A nonpolar strand surface fringed with charge poses two problems for a binder: it must bury greasy side chains against the strands, yet leave no charged group at the edges without a suitable partner. The surface studied here belongs to hydroxymethylbilane synthase from Pentapetalae, an enzyme of tetrapyrrole biosynthesis; the chain shown may be one domain of it. Binding effects were inferred from computed models of the complex and how favorable their interfaces looked, and nothing was measured.

Target sequence: MNYGKLPSFINHEETRLAIACERAFLEKLNGSCRTPIAGYACKDKDGNCMFKGLVASPDGTRVLETSRKGSYDFEDMVSMGRDAGEKLLSRAGPGFFDS

The binder was a nanobody, and both chains are numbered sequentially from their first residue.

Starting nanobody: QVQLQESGGGLVQPGGSLRLSCAASGSDDIILLMGWYRQVPGKERELVATITLYGLPNFADSARGRFTISRGNAKNTVYLQMNNLKPEDTAVYYCWSLSLRNTSSGTWGQGTQVTVSS

The predicted pose of the binder on its target:
């Protein structure tokens, strides 16, 4: 009698939602095509979404980051990504994207 | 601390191609972003391309359409395929990475020279 692990449809859906969160974050920061931008969404042990968003200055030497936590579902995660992007835009200020 | 090792630079004629490689080692942290900068002597480093953990690329205007970027299956390597090279692509190319837990300033490789000349 063999116990095999079930294929995880949650892993495919989890990845789709994580990418949606990341894309929402990138869209908010997309106006600066010369800066490195990354988002990372994952599911924590309680089934919630943990998100970290990062943007680096154009020369790659300074990094701004912000984090969010929320429900692991499409609407909350897209909103989370957008909100994180807005936060980093406001923190960056006028000089961050010039250097 | 992540360490980055570039390879694949060299001399090529205009219109030619080169493939740059970069391998990351020395840490078990997740590398969220890998990419390439370049620097011409006397000028500031400029971003060429990046690729996210999930494979979303981004390109500077000068590279778009001519260069492609990819990550290896283990996500520790990044490749820059440079096609239709021009003399203005001559520079030192630096691998650059940003890790999940160590986010203060990113990590740089030592650089590899690319020269496009007749």
């Amino acid at each position: 009698m063999n116990y095999g692990k079930l294929p995880s449809f949650i892993n495919h859906e989890e990845t789709r939602l994580a990418i949606a969160c990341e894309r929402a974050f990138l869209e908010k920061l997309n106006g600066s095509c010369r800066t490195p931008i990354a988002g990372y969404a994952c599911k924590d042990k309680d089934g919630n979404c943990m998100f970290k968003g990062l943007v680096a200055s154009p020369d790659g030497t300074r990094v701004l980051e912000t984090s969010r936590k929320g429900s692991y579902d499409f609407e909350d995660m897209v909103s989370m990504g957008r909100d994180a992007g807005e936060k980093l835009l406001s923190r960056a200020g006028p000089g961050f994207f010039d250097s | 601390q992540v360490q980055l090792q570039e390879s694949g630079g060299g001399l090529v004629q205009p219109g030619g191609s080169l493939r740059l490689s970069c391998a990351a080692s020395g840490s078990d942290d997740i590398i969220l972003l890998m990419g390439w900068y370049r620097q011409v002597p006397g000028k500031e480093r400029e971003l060429v391309a990046t690729i996210t953990l999930y494979g979303l690329p981004n390109f500077a205007d000068s590279a778009r359409g001519r260069f492609t970027i990819s990550r290896g299956n283990a996500k520790n390597t990044v490749y820059l395929q440079m096609n239709n090279l021009k003399p203005e692509d001559t520079a030192v190319y630096y691998c650059w990475s940003l890790s999940l837990r160590n986010t203060s300033s990113g990590t740089w490789g030592q650089g590899t020279q690319v020269t496009v000349s007749s």

On the target, strand residues I37, A38, Y40, L54 and V63 supplied most of the nonpolar surface, with K52 and E65 among them. A helix carrying T15, A18, I19, E22 and R23 formed one flank, and the loops around P36 and G60 offered proline faces and exposed backbone. Each round below tested its edits on the best design so far, called the parent sequence.

**Round 1: T50I**

The first edit, T50I, replaced a small polar residue in CDR2 that only grazed target P36. Predicted affinity was essentially unchanged, and the parent sequence stayed as it was. I50 now lay against P36, and the binder's N58 gained a side-chain hydrogen bond to the backbone of target C33, while L47 lost its contact with P36. The nonpolar gain at P36 was probably offset by that loss.

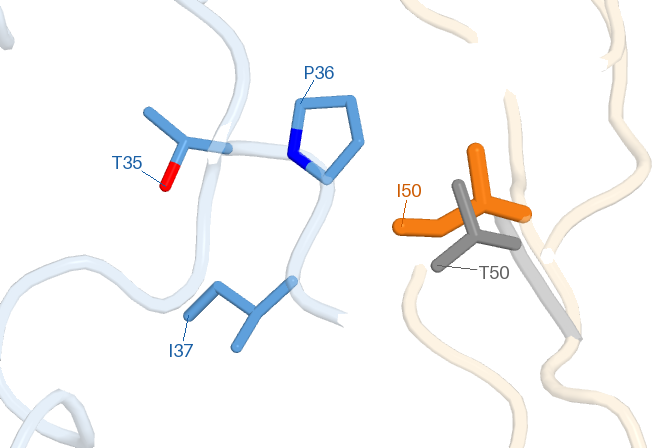
Close-up of T50I, with the old side chain in gray, the new one in orange and target residues T35, P36 and I37 in blue. Dashes in these pictures mark polar contacts in a single prediction; the text counts only contacts that most of the models share.

**Round 2: L98I**

L98, in CDR3, sat against target L54 and V63. The edit L98I kept the same size and greasiness but moved the branch point next to the backbone. It was predicted to be advantageous, and I98 entered the parent sequence. The modelled contacts do not explain the gain: I98 still met L54 but no longer V63, and the only new contact was between the binder's T52 and target A38.

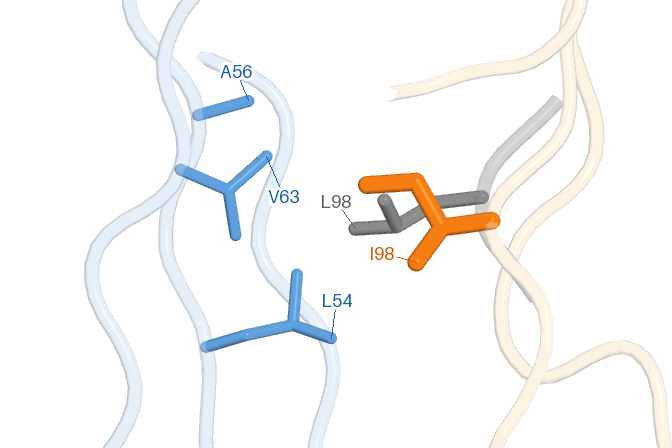
Close-up of L98I beside target residues L54, A56 and V63.

**Round 3: Y54V, L100A, S104W**

Three edits were made together. Y54, in CDR2, lay against target P7, T15, A18 and I19. L100, in CDR3, covered Y3, Y40 and K52 and made a backbone hydrogen bond to K52. S104, also in CDR3, sat at the margin near V63. The combination was predicted to be severely damaging and was dropped. V54 was left with only a glancing approach to E22, A100 kept just its backbone bond, and W104 found no firm contact. Lost nonpolar contact is the likely cause, though the three edits' shares cannot be separated.

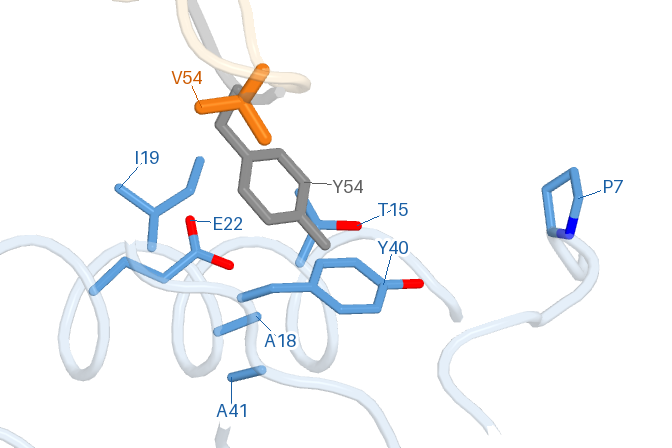
Close-up of Y54V with target residues P7, T15, A18, I19, E22, Y40 and A41.

**Round 4: T52R**

The parent's T52, in CDR2, made a hydrogen bond to target E22 and also touched A38. T52R put a long, positively charged side chain there, close to an acidic residue. Predicted affinity fell, and the edit was not kept. Instead of engaging E22, R52 lay along L26 and bonded to the backbone of I37, while the binder's L47, Y54 and L56 each lost a contact. A charged side chain resting on a nonpolar leucine was probably a poor exchange.

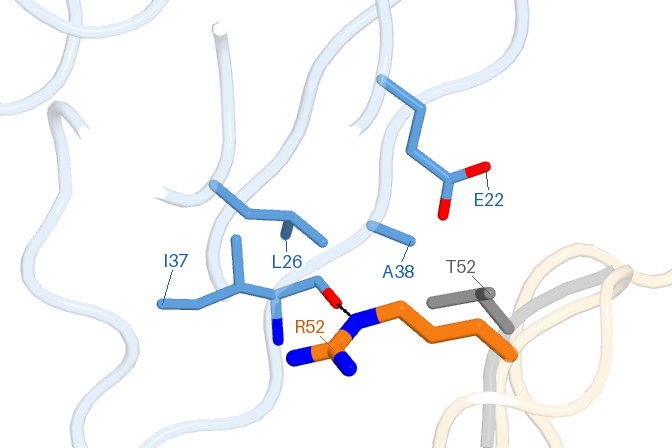
Close-up of T52R with target residues E22, L26, I37 and A38.

**Round 5: L33F**

L33, in CDR1, was buried against target P36, I37 and A38. L33F kept the position nonpolar but introduced a larger aromatic ring. The edit was predicted to be severely damaging, and the parent sequence was retained. F33 still met P36 and A38, and Y37, Y54 and L56 of the binder each picked up a contact, but W96 lost its hydrogen bond to the backbone of G60. The ring was probably too bulky for this spot.

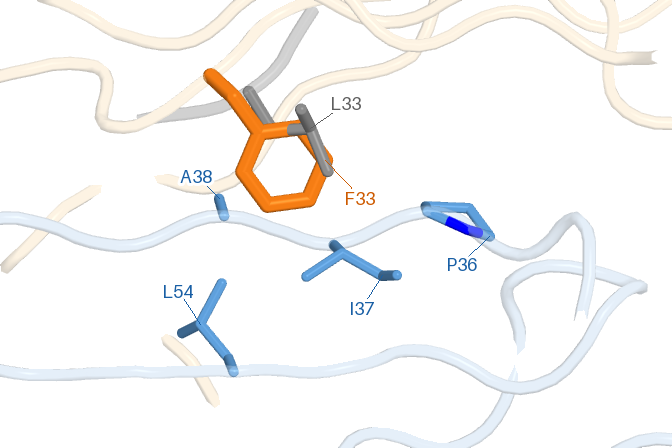
Close-up of L33F with target residues P36, I37, A38 and L54.

**Round 6: R101E**

R101, in CDR3, hovered near target M1 and Y3 without firm contact. R101E reversed its charge. The edit was predicted to be tolerated, with no real change, and was not carried forward. E101 rested on Y3 but formed no charged pair, which may be why the reversal mattered so little.

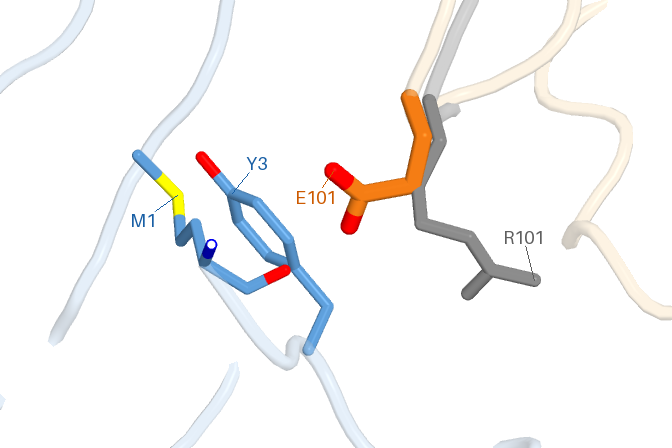
Close-up of R101E with target residues M1 and Y3.

**Round 7: L100Y**

This round returned to L100, which covered Y3, Y40 and K52 and held K52 through a backbone hydrogen bond. L100Y offered an aromatic ring with a polar end. Predicted affinity held level, so the parent sequence kept its leucine. Y100 preserved the backbone bond and the contacts with Y40 and K52 but left Y3, while the binder's Y54 gained a contact with Y40. The ring probably replaced the leucine's nonpolar cover without adding to it.

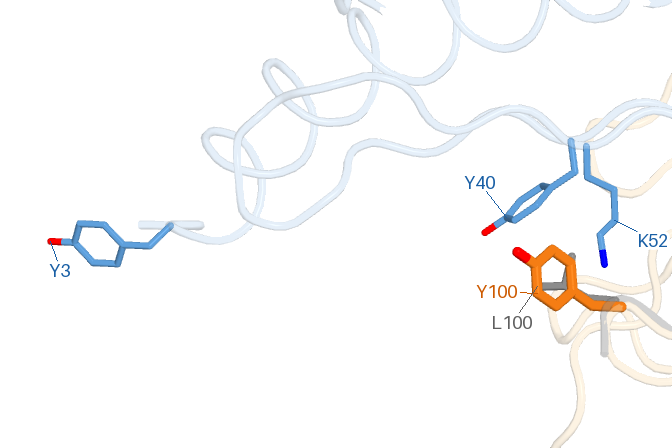
Close-up of L100Y with target residues Y3, Y40 and K52.

**Round 8: L53M**

L53, in CDR2, nestled against target L6 and Y40. L53M substituted a nonpolar side chain that is longer and more flexible. Predicted affinity fell, and the edit was discarded. M53 stayed on Y40 but lost L6, so reduced nonpolar contact is a plausible reason.

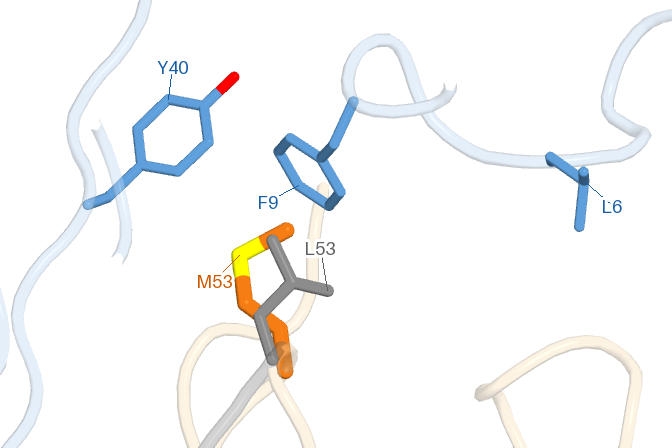
Close-up of L53M with target residues L6, F9 and Y40.

**Round 9: T52G, L56F, L100F**

Three edits were again combined. T52G removed the side chain that bonded to target E22 and touched A38; L56F enlarged a CDR2 residue lying on E22, R23 and L26; L100F placed a ring over Y3, Y40 and K52. Together they left predicted affinity about where it was, and none was kept. G52 barely reached E22, F56 added I19 to its contacts, and F100 exchanged Y3 for M50 while keeping its backbone bond to K52. Added aromatic contact may have made up for what T52 lost, but the individual effects remain unknown.

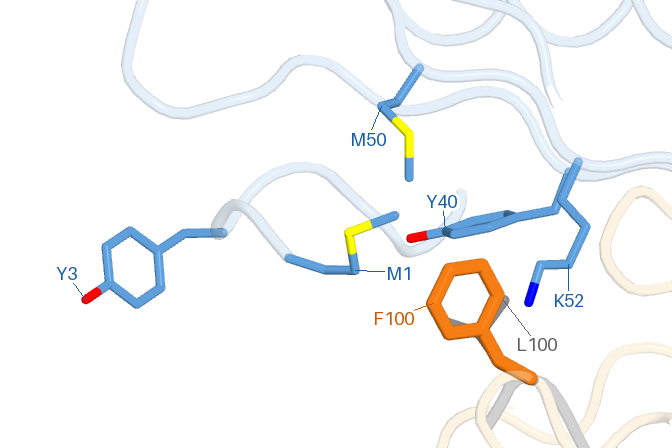
Close-up of L100F with target residues M1, Y3, Y40, M50 and K52.

**Round 10: L100M**

L100M tried a flexible, unbranched side chain over the same Y3, Y40 and K52 surface. The edit was predicted to be tolerated, but it brought no gain and was not adopted. M100 kept Y40, K52 and the backbone bond, losing only Y3, while the binder's Y54 touched Y40. Similar nonpolar character probably accounts for the similar result.

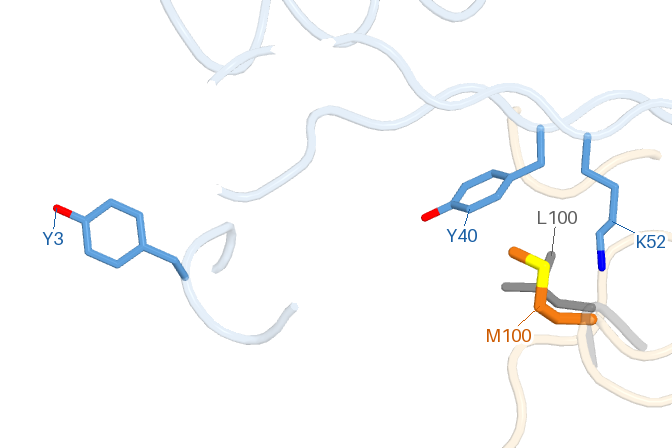
Close-up of L100M with target residues Y3, Y40 and K52.

**Round 11: Y54R**

Y54 spread its ring over target P7, T15, A18 and I19, with E22 close by. Y54R gave up that aromatic cover for a long, positively charged side chain. Predicted affinity rose, and R54 joined I98 in the parent sequence. R54 formed a salt bridge with E22, bonded to the backbone of A41 and still touched I19, although T52 lost its own bond to E22. Pairing opposite charges is the likely source of the gain.

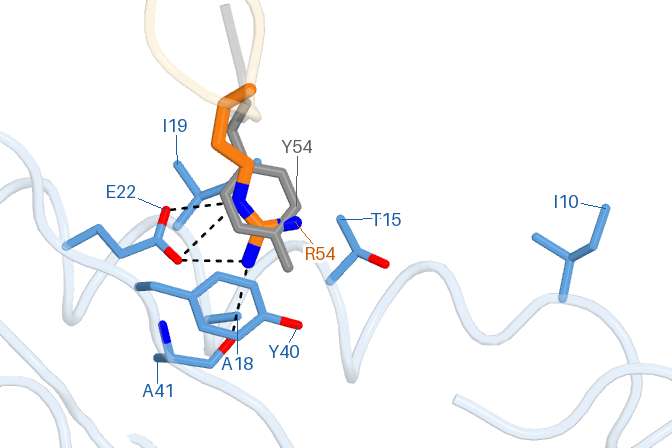
Close-up of Y54R with target residues I10, T15, A18, I19, E22, Y40 and A41.

**Round 12: N58I**

N58, in CDR2, held the backbone of target C33 through a side-chain hydrogen bond. N58I exchanged that polar link for a greasy side chain. The change was predicted to be neutral, and N58 stayed. I58 settled against P36 and I37, so new nonpolar contact probably paid for the lost hydrogen bond.

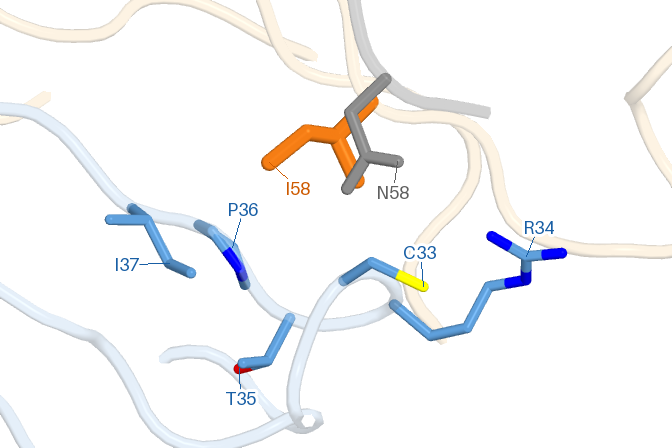
Close-up of N58I with target residues C33, R34, T35, P36 and I37.

**Round 13: L100Y, S104A, G106I**

L100Y was tried again, now beside R54 and with two further CDR3 edits. L100 touched Y40 and K52, while S104 and G106 only skirted the target near V63. The set was predicted to be advantageous, and all three edits entered the parent sequence. Y100 now made a side-chain hydrogen bond to K52, A104 met V63 and formed a backbone hydrogen bond to E65, and I106 covered T61, R62 and V63. Added nonpolar contact around V63 probably helped, but the edits were not separated.

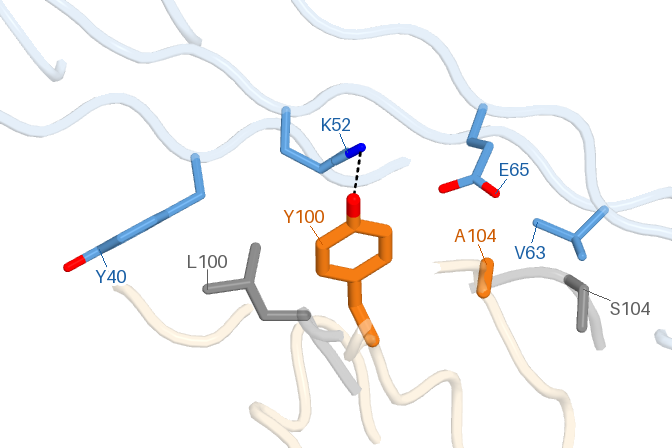
Close-up of L100Y and S104A with target residues Y40, K52, V63 and E65.

**Round 14: L32K, L33D, Y100E**

This set placed three charges at the center of the interface. L32, in CDR1, covered target Y40, K52 and L54; L33 lay on P36 and A38; Y100 bonded to K52. The combination was predicted to be severely damaging and was rejected. The model could not settle on a reliable placement, so no new contacts can be read from it. Burying charge against nonpolar strands is the probable problem, although no single edit can be blamed.

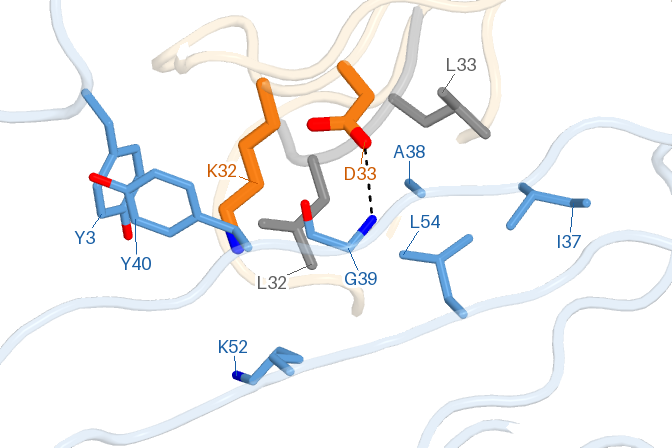
Close-up of L32K and L33D with target residues Y3, I37, A38, G39, Y40, K52 and L54.

**Round 15: L32R**

L32R tested a positive charge at position 32 alone, where leucine covered Y40, K52 and L54. Predicted affinity fell, and L32 was retained. R32 kept only L54. Losing nonpolar cover, with a positive charge brought near K52, probably made the site less favorable.

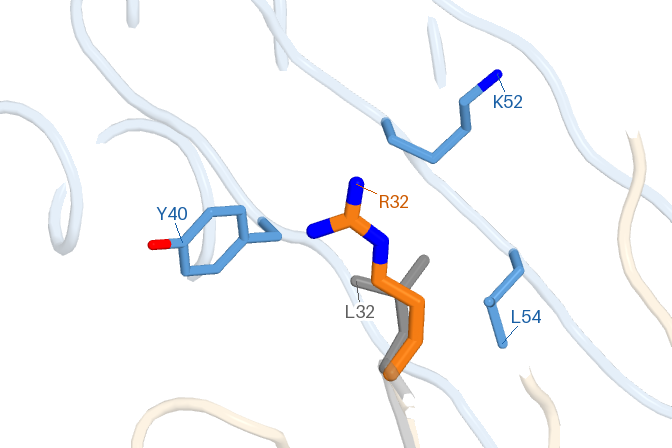
Close-up of L32R with target residues Y40, K52 and L54.

**Round 16: R54Y**

R54Y restored the original tyrosine in the newer sequence, removing the side chain that paired with E22, touched I19 and bonded to the backbone of A41. The reversal was predicted to be damaging, and R54 stayed. Y54 regained T15 and A18, kept the A41 bond and let T52 bond to E22 again, yet the salt bridge was gone. Its loss is the likeliest reason.

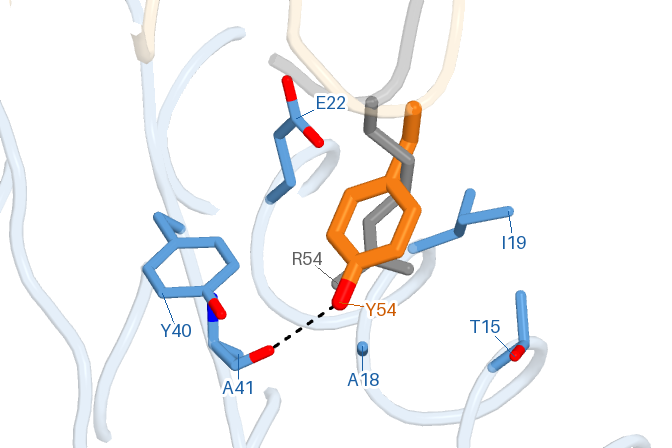
Close-up of R54Y with target residues T15, A18, I19, E22, Y40 and A41.

**The final design**

The best design was the parent sequence left by round 13, carrying Y54R, L98I, L100Y, S104A and G106I. Its predicted affinity was far above that of the starting nanobody, and its modelled interface was confident.

Final nanobody: QVQLQESGGGLVQPGGSLRLSCAASGSDDIILLMGWYRQVPGKERELVATITLRGLPNFADSARGRFTISRGNAKNTVYLQMNNLKPEDTAVYYCWSISYRNTASITWGQGTQVTVSS

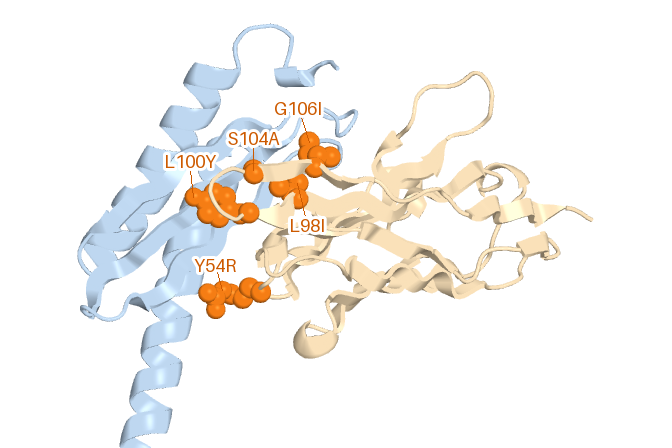
The whole final complex, with the target in pale blue, the binder in pale orange and the side chains that differ from the start as orange spheres.

**What this target wants from a binder**

The predictions favor a nonpolar center with charge placed only where it finds a partner. Positions 32, 33 and 53 did best as leucine, covering the target's Y40, L54, P36 and A38. Arginine at 32, phenylalanine at 33 and methionine at 53 each lowered predicted affinity. Isoleucine was preferred at 98, for reasons the contacts leave open.

Position 54 wants a positive charge to pair with E22, a preference supported in both directions. The same charge at 52 did not help, so nearness to an acid is not enough. Position 100 accepted leucine, methionine or tyrosine over Y40 and K52; alanine and glutamate there appeared only in combinations that failed. Alanine at 104 and isoleucine at 106 look useful near V63, but only as part of a set.

Positions 50, 58 and 101 had little influence in the edits tried. Y37 and W96, which bond to backbone in the G60 loop, were never varied; keeping them is prudent rather than proven. What to avoid is unpaired charge over the strands and extra bulk at position 33.